# Fitting a helical minibinder to a THIF-type NAD/FAD binding fold

How does a small protein cover a surface where oily and polar groups lie side by side? Burying leucines and phenylalanines is favorable, but covering an amide or a carboxylate strips away water that it may need. This largely helical site, on a eukaryotic THIF-type NAD/FAD binding fold domain-containing protein, presents that problem to a 72-residue minibinder with two helices.

The structures and binding changes described here all come from computation, with nothing measured in the lab.

Target sequence: MPMMQWLYFDALECLSEEEGGAMLTEEDCAPRNSRYDGQIAVFGSQLQEELAKQRYFLVGAGAIGCELLKNFAMIGLAGGEGEVIVTDMDTIEKSNLNRQFLFRPWDVTKMKSETAAAAVKQMNPSIRITGHQNRVGPETERVYDDDFFESLHGVANALDNVDARKTHF

Starting binder: MSEIERLENIADYLTRMALIAEIRANMVLKKDPGNKKTYDALMELARELNEAAAELREIARELEEEEERHHH

This is the structural model for those sequences.
């Protein structure tokens, strides 16, 4: 994958030592006998450790949300001190099974957020993930207040079930 | 491993690397809110990786359609 590695090196070379830390060494990228060794080979173990500390809020556990959650699990986001909170008010319907790959036929009628959280936990047991059944909006401002958002490292909006809207934040 | 599977695996890898670049960009702004230059560079990398992944998935889809025609 020469083009892919070239793109990563190009972006990393744009970072100053003060902004991106010390340059990567062979030791930083050495395999650790972990599921993340492919990423560590490119980004180094220090960035992998920072991924584990991230706090992310995911709004929506439909098709887009399931894809993001799969990728969060694969990269090890919140796989240590961090946390992923996913919120979705919907239950799983039979029609969801063709595009929402975290759900299985026996999950029909369960809540999307909790079922997606359980599926992520099976994919990568190290991930700290919690499902909520809240709509993000004026009626939940006491739960998702300024302090809540200030505690986050990132927010992902994956609302795709109606109108295919992707972003409120 | 088939060519289709290889292309899909590469596209999935590029998608994950793009996601890591976006998360890194967010880390940069949290630590140094004025560092738009580094943020923009990382977001551009993520965009390029996602575009490359989309191209590979389109190629894989075209190959899959060709295999279906030959199967018939």
């Amino acid at each position: 994958m020469p083009m892919m590695q070239w793109l990563y090196f190009d972006a990393l070379e744009c970072l100053s030592e003060e902004e991106g830390g010390a340059m990567l060494t062979e030791e930083d990228c050495a395999p650790r006998n972990s599921r993340y060794d492919g990423q560590i080979a490119v980004f180094g173990s220090q960035l992998q450790e920072e991924l584990a500390k991230q706090r992310y809020f995911l709004v929506g556990a439909g098709a887009i949300g399931c894809e993001l959650l799969k990728n969060f699990a694969m990269i090890g986001l919140a796989g240590g001190e961090g946390e992923v909170i996913v919120t979705d008010m919907d239950t799983i319907e039979k029609s969801n099974l063709n595009r929402q790959f975290l759900f299985r036929p026996w999950d029909v009628t369960k809540m999307k957020s909790e079922t997606a959280a359980a599926a992520v936990k099976q994919m990568n047991p190290s991930i700290r993930i919690t499902g909520h059944q809240n709509r993000v909006g004026p009626e939940t401002e006491r739960v998702y207040d300024d302090d809540f958002f200030e505690s986050l490292h990132g927010v992902a909006n994956a609302l795709d079930n109606v109108d295919a809207r992707k972003t409120h934040f | 491993m088939s060519e289709i599977e290889r292309l899909e695996n590469i596209a999935d890898y590029l998608t994950r690397m793009a996601l890591i670049a976006e998360i890194r960009a967010n880390m940069v702004l949290k630590k140094d809110p004025g560092n738009k230059k580094t943020y923009d560079a990382l977001m551009e990398l993520a965009r390029e990786l996602n575009e490359a992944a989309a191209e590979l998935r389109e190629i894989a889809r075209e190959l899959e359609e060709e295999e279906e025609r030959h199967h018939h």

Each variant is built on the best design so far and compared with it. Substitutions are always in the binder.

## 1. Lys30→Arg + Leu49→Tyr

Lys30, in the first helix, hydrogen-bonds to the backbone of target Leu152 and rests against His153. Leu49, in the second, packs on target Leu7 and Tyr8.

The pair is predicted to strengthen binding, and both substitutions are carried forward. Arg30 repeats the lysine's contacts, while Tyr49 keeps only Leu7. These contacts do not explain the gain, and neither substitution can be credited alone.

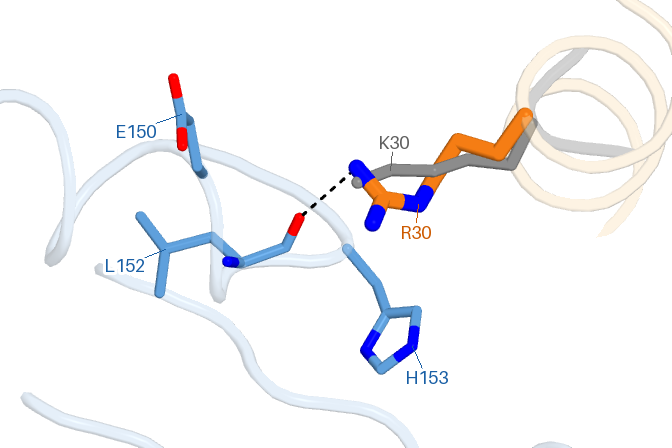
Lys30→Arg beside target Glu150, Leu152 and His153, with the old side chain gray, the new one orange and target residues blue. These views use one predicted model apiece and draw its polar contacts as dashes; the text counts only contacts that most of the models share.

## 2. Ile20→Phe

Ile20, midway along the first helix, sits against target Gln39, Phe43 and Ile75.

Phenylalanine is expected to reduce affinity sharply. The ring also reaches target Leu47 and Leu51, but the binder shifts. New polar contacts form with target Lys70 and Asn71, while binder Asn26 loses its hydrogen bond to target Tyr56. The ring probably fits only by displacing the helix.

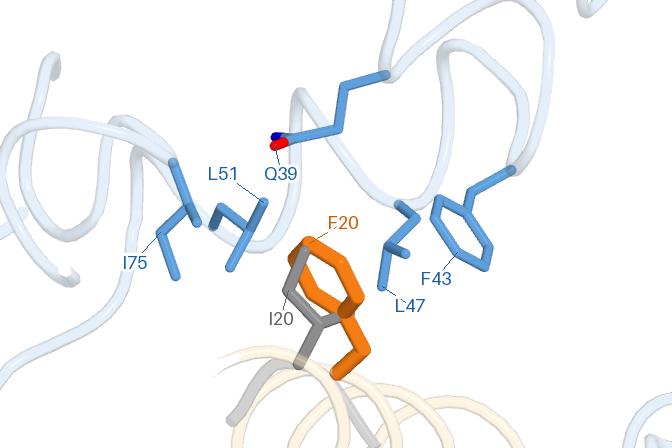
Ile20→Phe among target Gln39, Phe43, Leu47, Leu51 and Ile75.

## 3. Arg30→Phe

Arg30 donates a hydrogen bond to the backbone of target Leu152 and lies against His153.

The substitution is predicted to be tolerated, with no clear gain, so arginine stays. Phe30 retains the His153 contact but cannot form the hydrogen bond, and binder Ile20 slips off target Gln39. Ring packing may compensate, or the bond may simply be worth little.

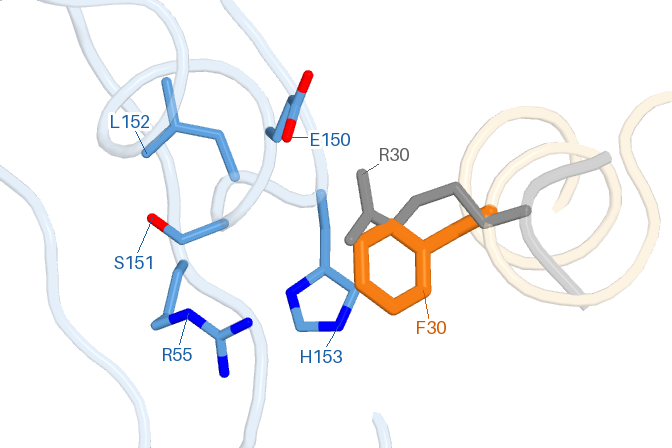
Arg30→Phe near target Arg55, Leu152 and His153.

## 4. Ile23→Tyr + Thr38→Lys

Ile23 packs on target Leu51, Gln54 and Leu77. Thr38, in the second helix, hydrogen-bonds to target Glu18.

Together, the substitutions are predicted to be severely damaging. The complex has no reliable modelled arrangement, so new contacts cannot be assigned. Tyrosine may crowd the space that isoleucine fills, though lysine could also be responsible.

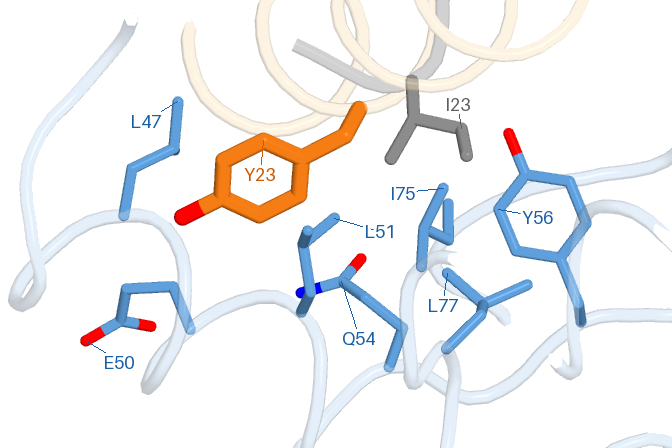
Ile23→Tyr with target Leu51, Gln54, Tyr56 and Leu77.

## 5. Leu19→Ile + Arg30→Gly

Leu19, in the first helix, nestles against target Asn71, Phe72 and Ile75, while Arg30 meets target Leu152 and His153.

This variant is predicted to weaken binding. Ile19 trades target Ile75 for Leu68, Gly30 makes no lasting contact, and binder Ile20 leaves target Gln39. Isoleucine's earlier branching may fit less well, and glycine both removes packing and tends to loosen helices. Either could account for the loss.

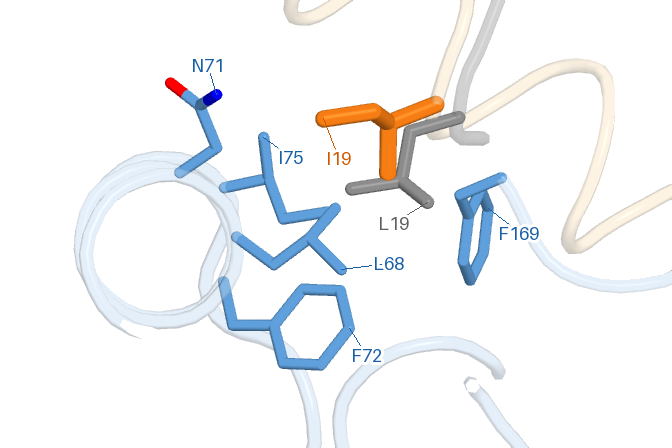
Leu19→Ile beside target Leu68, Asn71, Phe72 and Ile75.

## 6. Lys37→Arg

Lys37, in the second helix, only grazes target Glu18.

Affinity is expected to stay about the same, and lysine is retained. Arg37 finds no consistent partner on the target. A nearby acid does not guarantee a salt bridge, particularly where water can probably surround both charges.

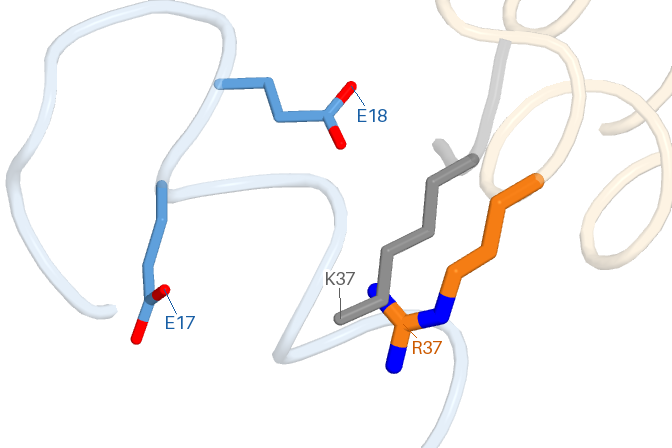
Lys37→Arg near target Glu17 and Glu18.

## 7. Leu19→Glu

Leu19 lays its hydrocarbon side chain against target Asn71, Phe72 and Ile75.

Glutamate here is predicted to weaken binding greatly. It keeps Asn71 but loses both hydrophobic partners. A carboxylate is costly to remove from water, and Phe72 and Ile75 offer nothing to balance its charge, which likely explains the result.

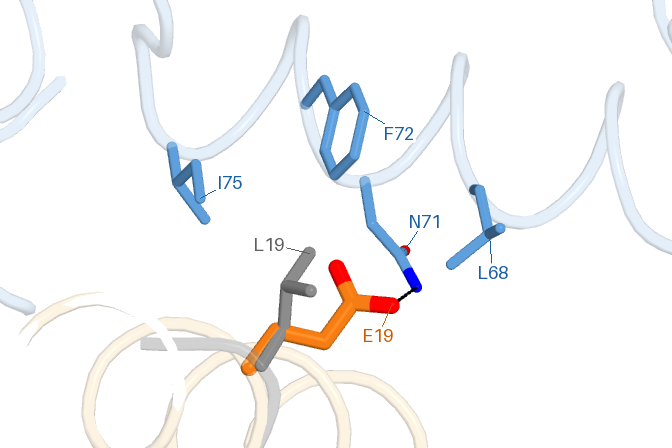
Leu19→Glu with target Leu68, Asn71, Phe72 and Ile75.

## 8. Leu19→Ser + Ala41→Trp

Leu19 covers the same target patch of Asn71, Phe72 and Ile75. Ala41, in the second helix, just brushes target Cys14.

A large drop in affinity is expected. Ser19 hydrogen-bonds to target Asn71 but gives up the hydrophobic packing, and Trp41 merely skims target Glu18. The binder moves, gaining a contact with target Tyr56 while others with Met4, Gln39 and Asn71 break. The lost packing echoes the glutamate result, although tryptophan's bulk may contribute.

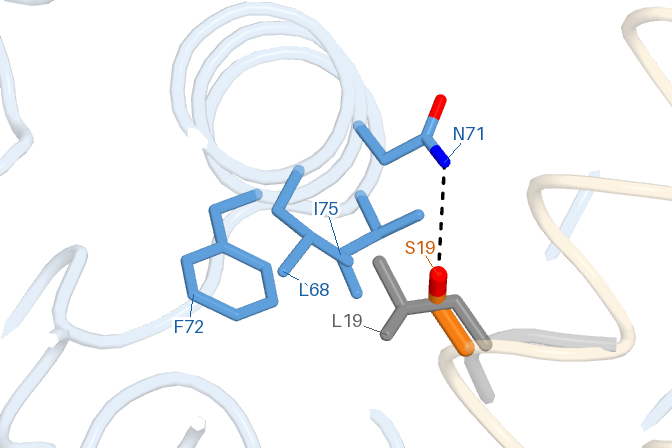
Leu19→Ser next to target Leu68, Asn71, Phe72 and Ile75.

## 9. Ile23→Phe

Ile23, one turn beyond Leu19 and Ile20, contacts target Leu51, Gln54 and Leu77.

On its own, this substitution is predicted to be highly damaging. Phe23 leaves Gln54 and adds target Tyr56, Phe72 and Ile75, so a shortage of neighbors is not the explanation. A rigid ring may be too large for this space, which would also fit the variant containing Tyr23.

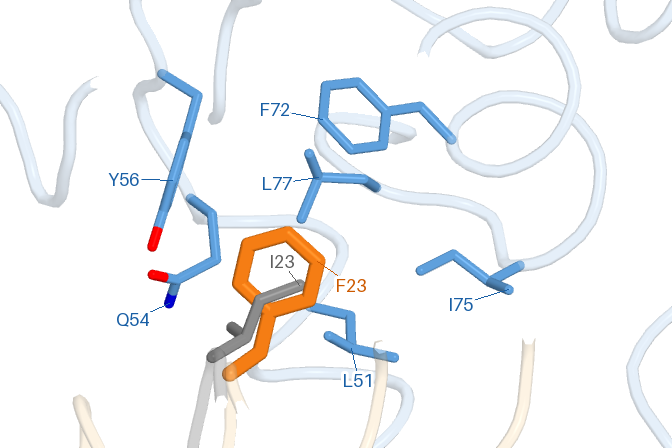
Ile23→Phe among target Leu51, Gln54, Tyr56, Phe72, Ile75 and Leu77.

## 10. Arg30→Trp

Arg30 reaches a target loop, bonding to the Leu152 backbone and packing on His153.

Tryptophan is predicted to be tolerated without improving matters, so arginine remains. Trp30 packs on both loop residues but lacks the hydrogen bond, and binder Leu45 loses touch with target Ala11. With phenylalanine also accepted, this position appears to have room for varied large side chains.

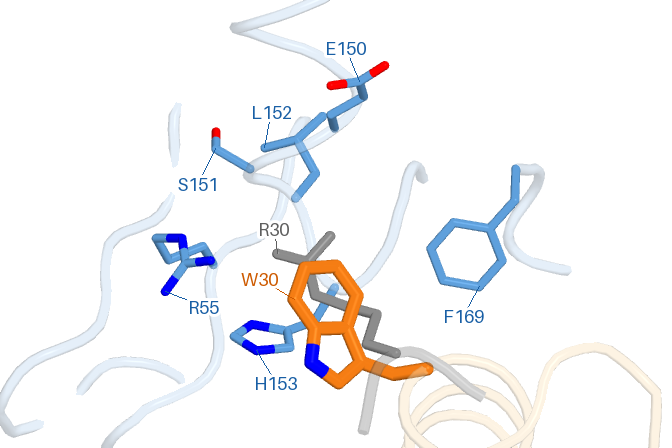
Arg30→Trp beside target Arg55, Leu152, His153 and Phe169.

## 11. Ile10→Val + Arg16→Met

Both positions lie in the first helix. Ile10 lightly touches target Met4, and Arg16 stretches across target Asn71, Met74 and Ile75.

The combination is expected to reduce affinity substantially. Val10 has no stable contact, and Met16 loses Met74. The binder shifts, weakening its packing elsewhere and bringing its Asp12 near target Glu67, a like charge. Arginine's reach or charge may help position the helix, but the valine's effect cannot be separated out.

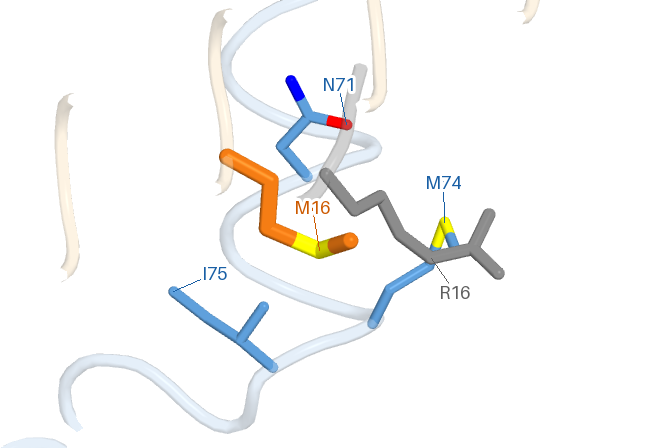
Arg16→Met with target Asn71, Met74 and Ile75.

## 12. Asn26→Leu + Ala52→Thr

Asn26, in the first helix, hydrogen-bonds to target Tyr56. Ala52, in the second, makes glancing contact with target Met3.

Binding is predicted to weaken. Leu26 only brushes Tyr56, Thr52 lightly touches target Met3 and Leu7, and binder Ile23 loses target Gln54. Giving up a hydrogen bond for so little packing is a plausible cause, though threonine is also less suited to helices than alanine.

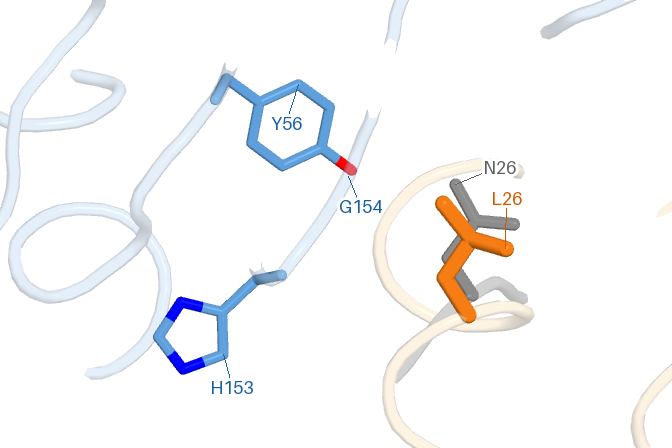
Asn26→Leu near target Tyr56, His153 and Gly154.

## 13. Leu45→Ile

Leu45, in the second helix, rests on target Ala11.

The swap is expected to leave affinity essentially unchanged, and leucine is kept. Ile45 meets the same alanine, suggesting that this small hydrophobic contact is indifferent to where the side chain branches.

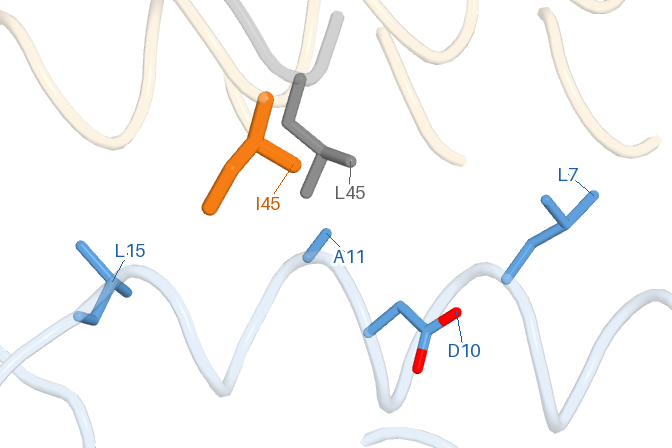
Leu45→Ile beside target Leu7, Asp10, Ala11 and Leu15.

## 14. Arg16→Glu + Asn26→Tyr

Arg16 packs on target Asn71, Met74 and Ile75, and Asn26 bonds to target Tyr56.

These substitutions are predicted to weaken binding markedly. Glu16 loses Met74, Tyr26 exchanges the hydrogen bond for packing on target His153, and binder Met27 parts from target Leu51. The lost Met74 contact and Tyr56 bond each recur from earlier variants, so both may matter, but neither position has been changed alone.

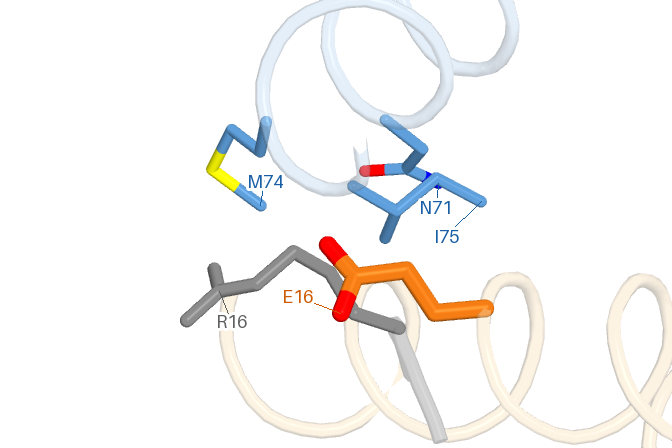
Arg16→Glu with target Asn71, Met74 and Ile75.

## 15. Met17→Leu

In the best design so far, Met17 of the first helix makes only faint contact with target Gln39.

Leucine is expected to enhance affinity, and it is adopted. Leu17 packs on target Gln39, Val42 and Phe43. Binder Tyr13 also settles onto target Gly38, although Ile23 loses Gln54. With fewer rotatable bonds than methionine, leucine probably sits more steadily against this largely hydrophobic patch.

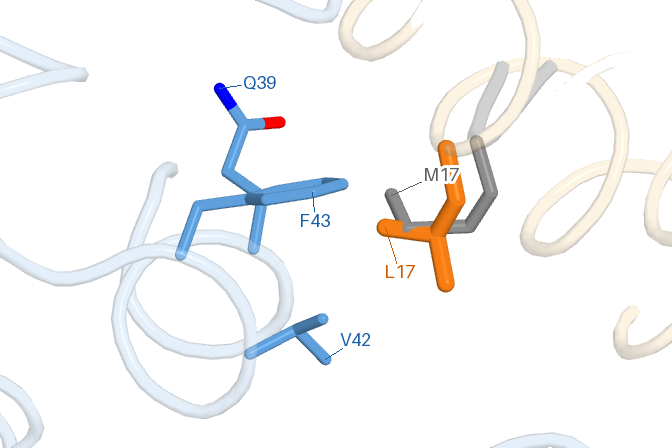
Met17→Leu beside target Gln39, Val42 and Phe43.

## The final design

The best design overall carries Met17→Leu + Lys30→Arg + Leu49→Tyr. It is predicted to bind far more strongly than the starting design, with a confidently modelled interface.

Final binder: MSEIERLENIADYLTRLALIAEIRANMVLRKDPGNKKTYDALMELAREYNEAAAELREIARELEEEEERHHH

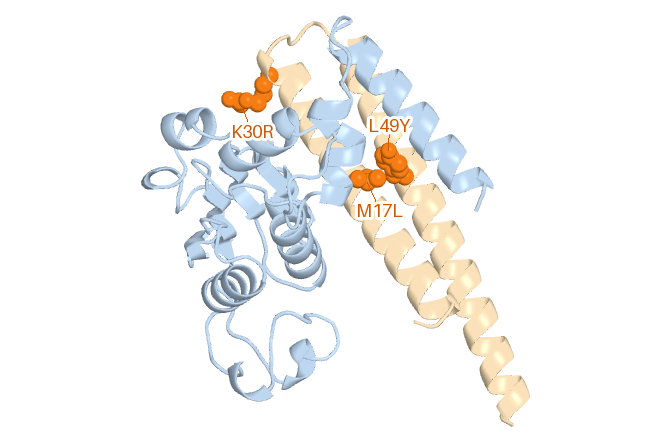
The final complex, with the target pale blue, the binder pale orange and side chains that differ from the start shown as orange spheres.

## What this target wants from a binder

The predictions favor a first helix with medium-sized aliphatic side chains at the center of the interface. Binder Leu17 covers target Val42 and Phe43, Leu19 meets Phe72 and Ile75, Ile20 spans Phe43, Leu47, Leu51 and Ile75, and Ile23 rests on Leu51. Aromatic rings at 20 or 23 are best avoided, even when they reach more neighbors. So is a negative charge at 19, and probably a small polar residue there too.

Around that core, the predictions support keeping binder Arg16 against target Met74 and Asn26 bonded to target Tyr56, although the evidence comes from paired substitutions. Binder Met27 packs on target Leu47 and Leu51, and Arg24 forms a salt bridge with target Glu19, but neither has been varied.

The edges appear more forgiving. Binder position 30 accepts arginine, phenylalanine or tryptophan against target His153, while glycine is suspect. Position 37 takes lysine or arginine, and 45 takes leucine or isoleucine. Above all, the predictions favor side chains that fit the hydrophobic center without crowding it.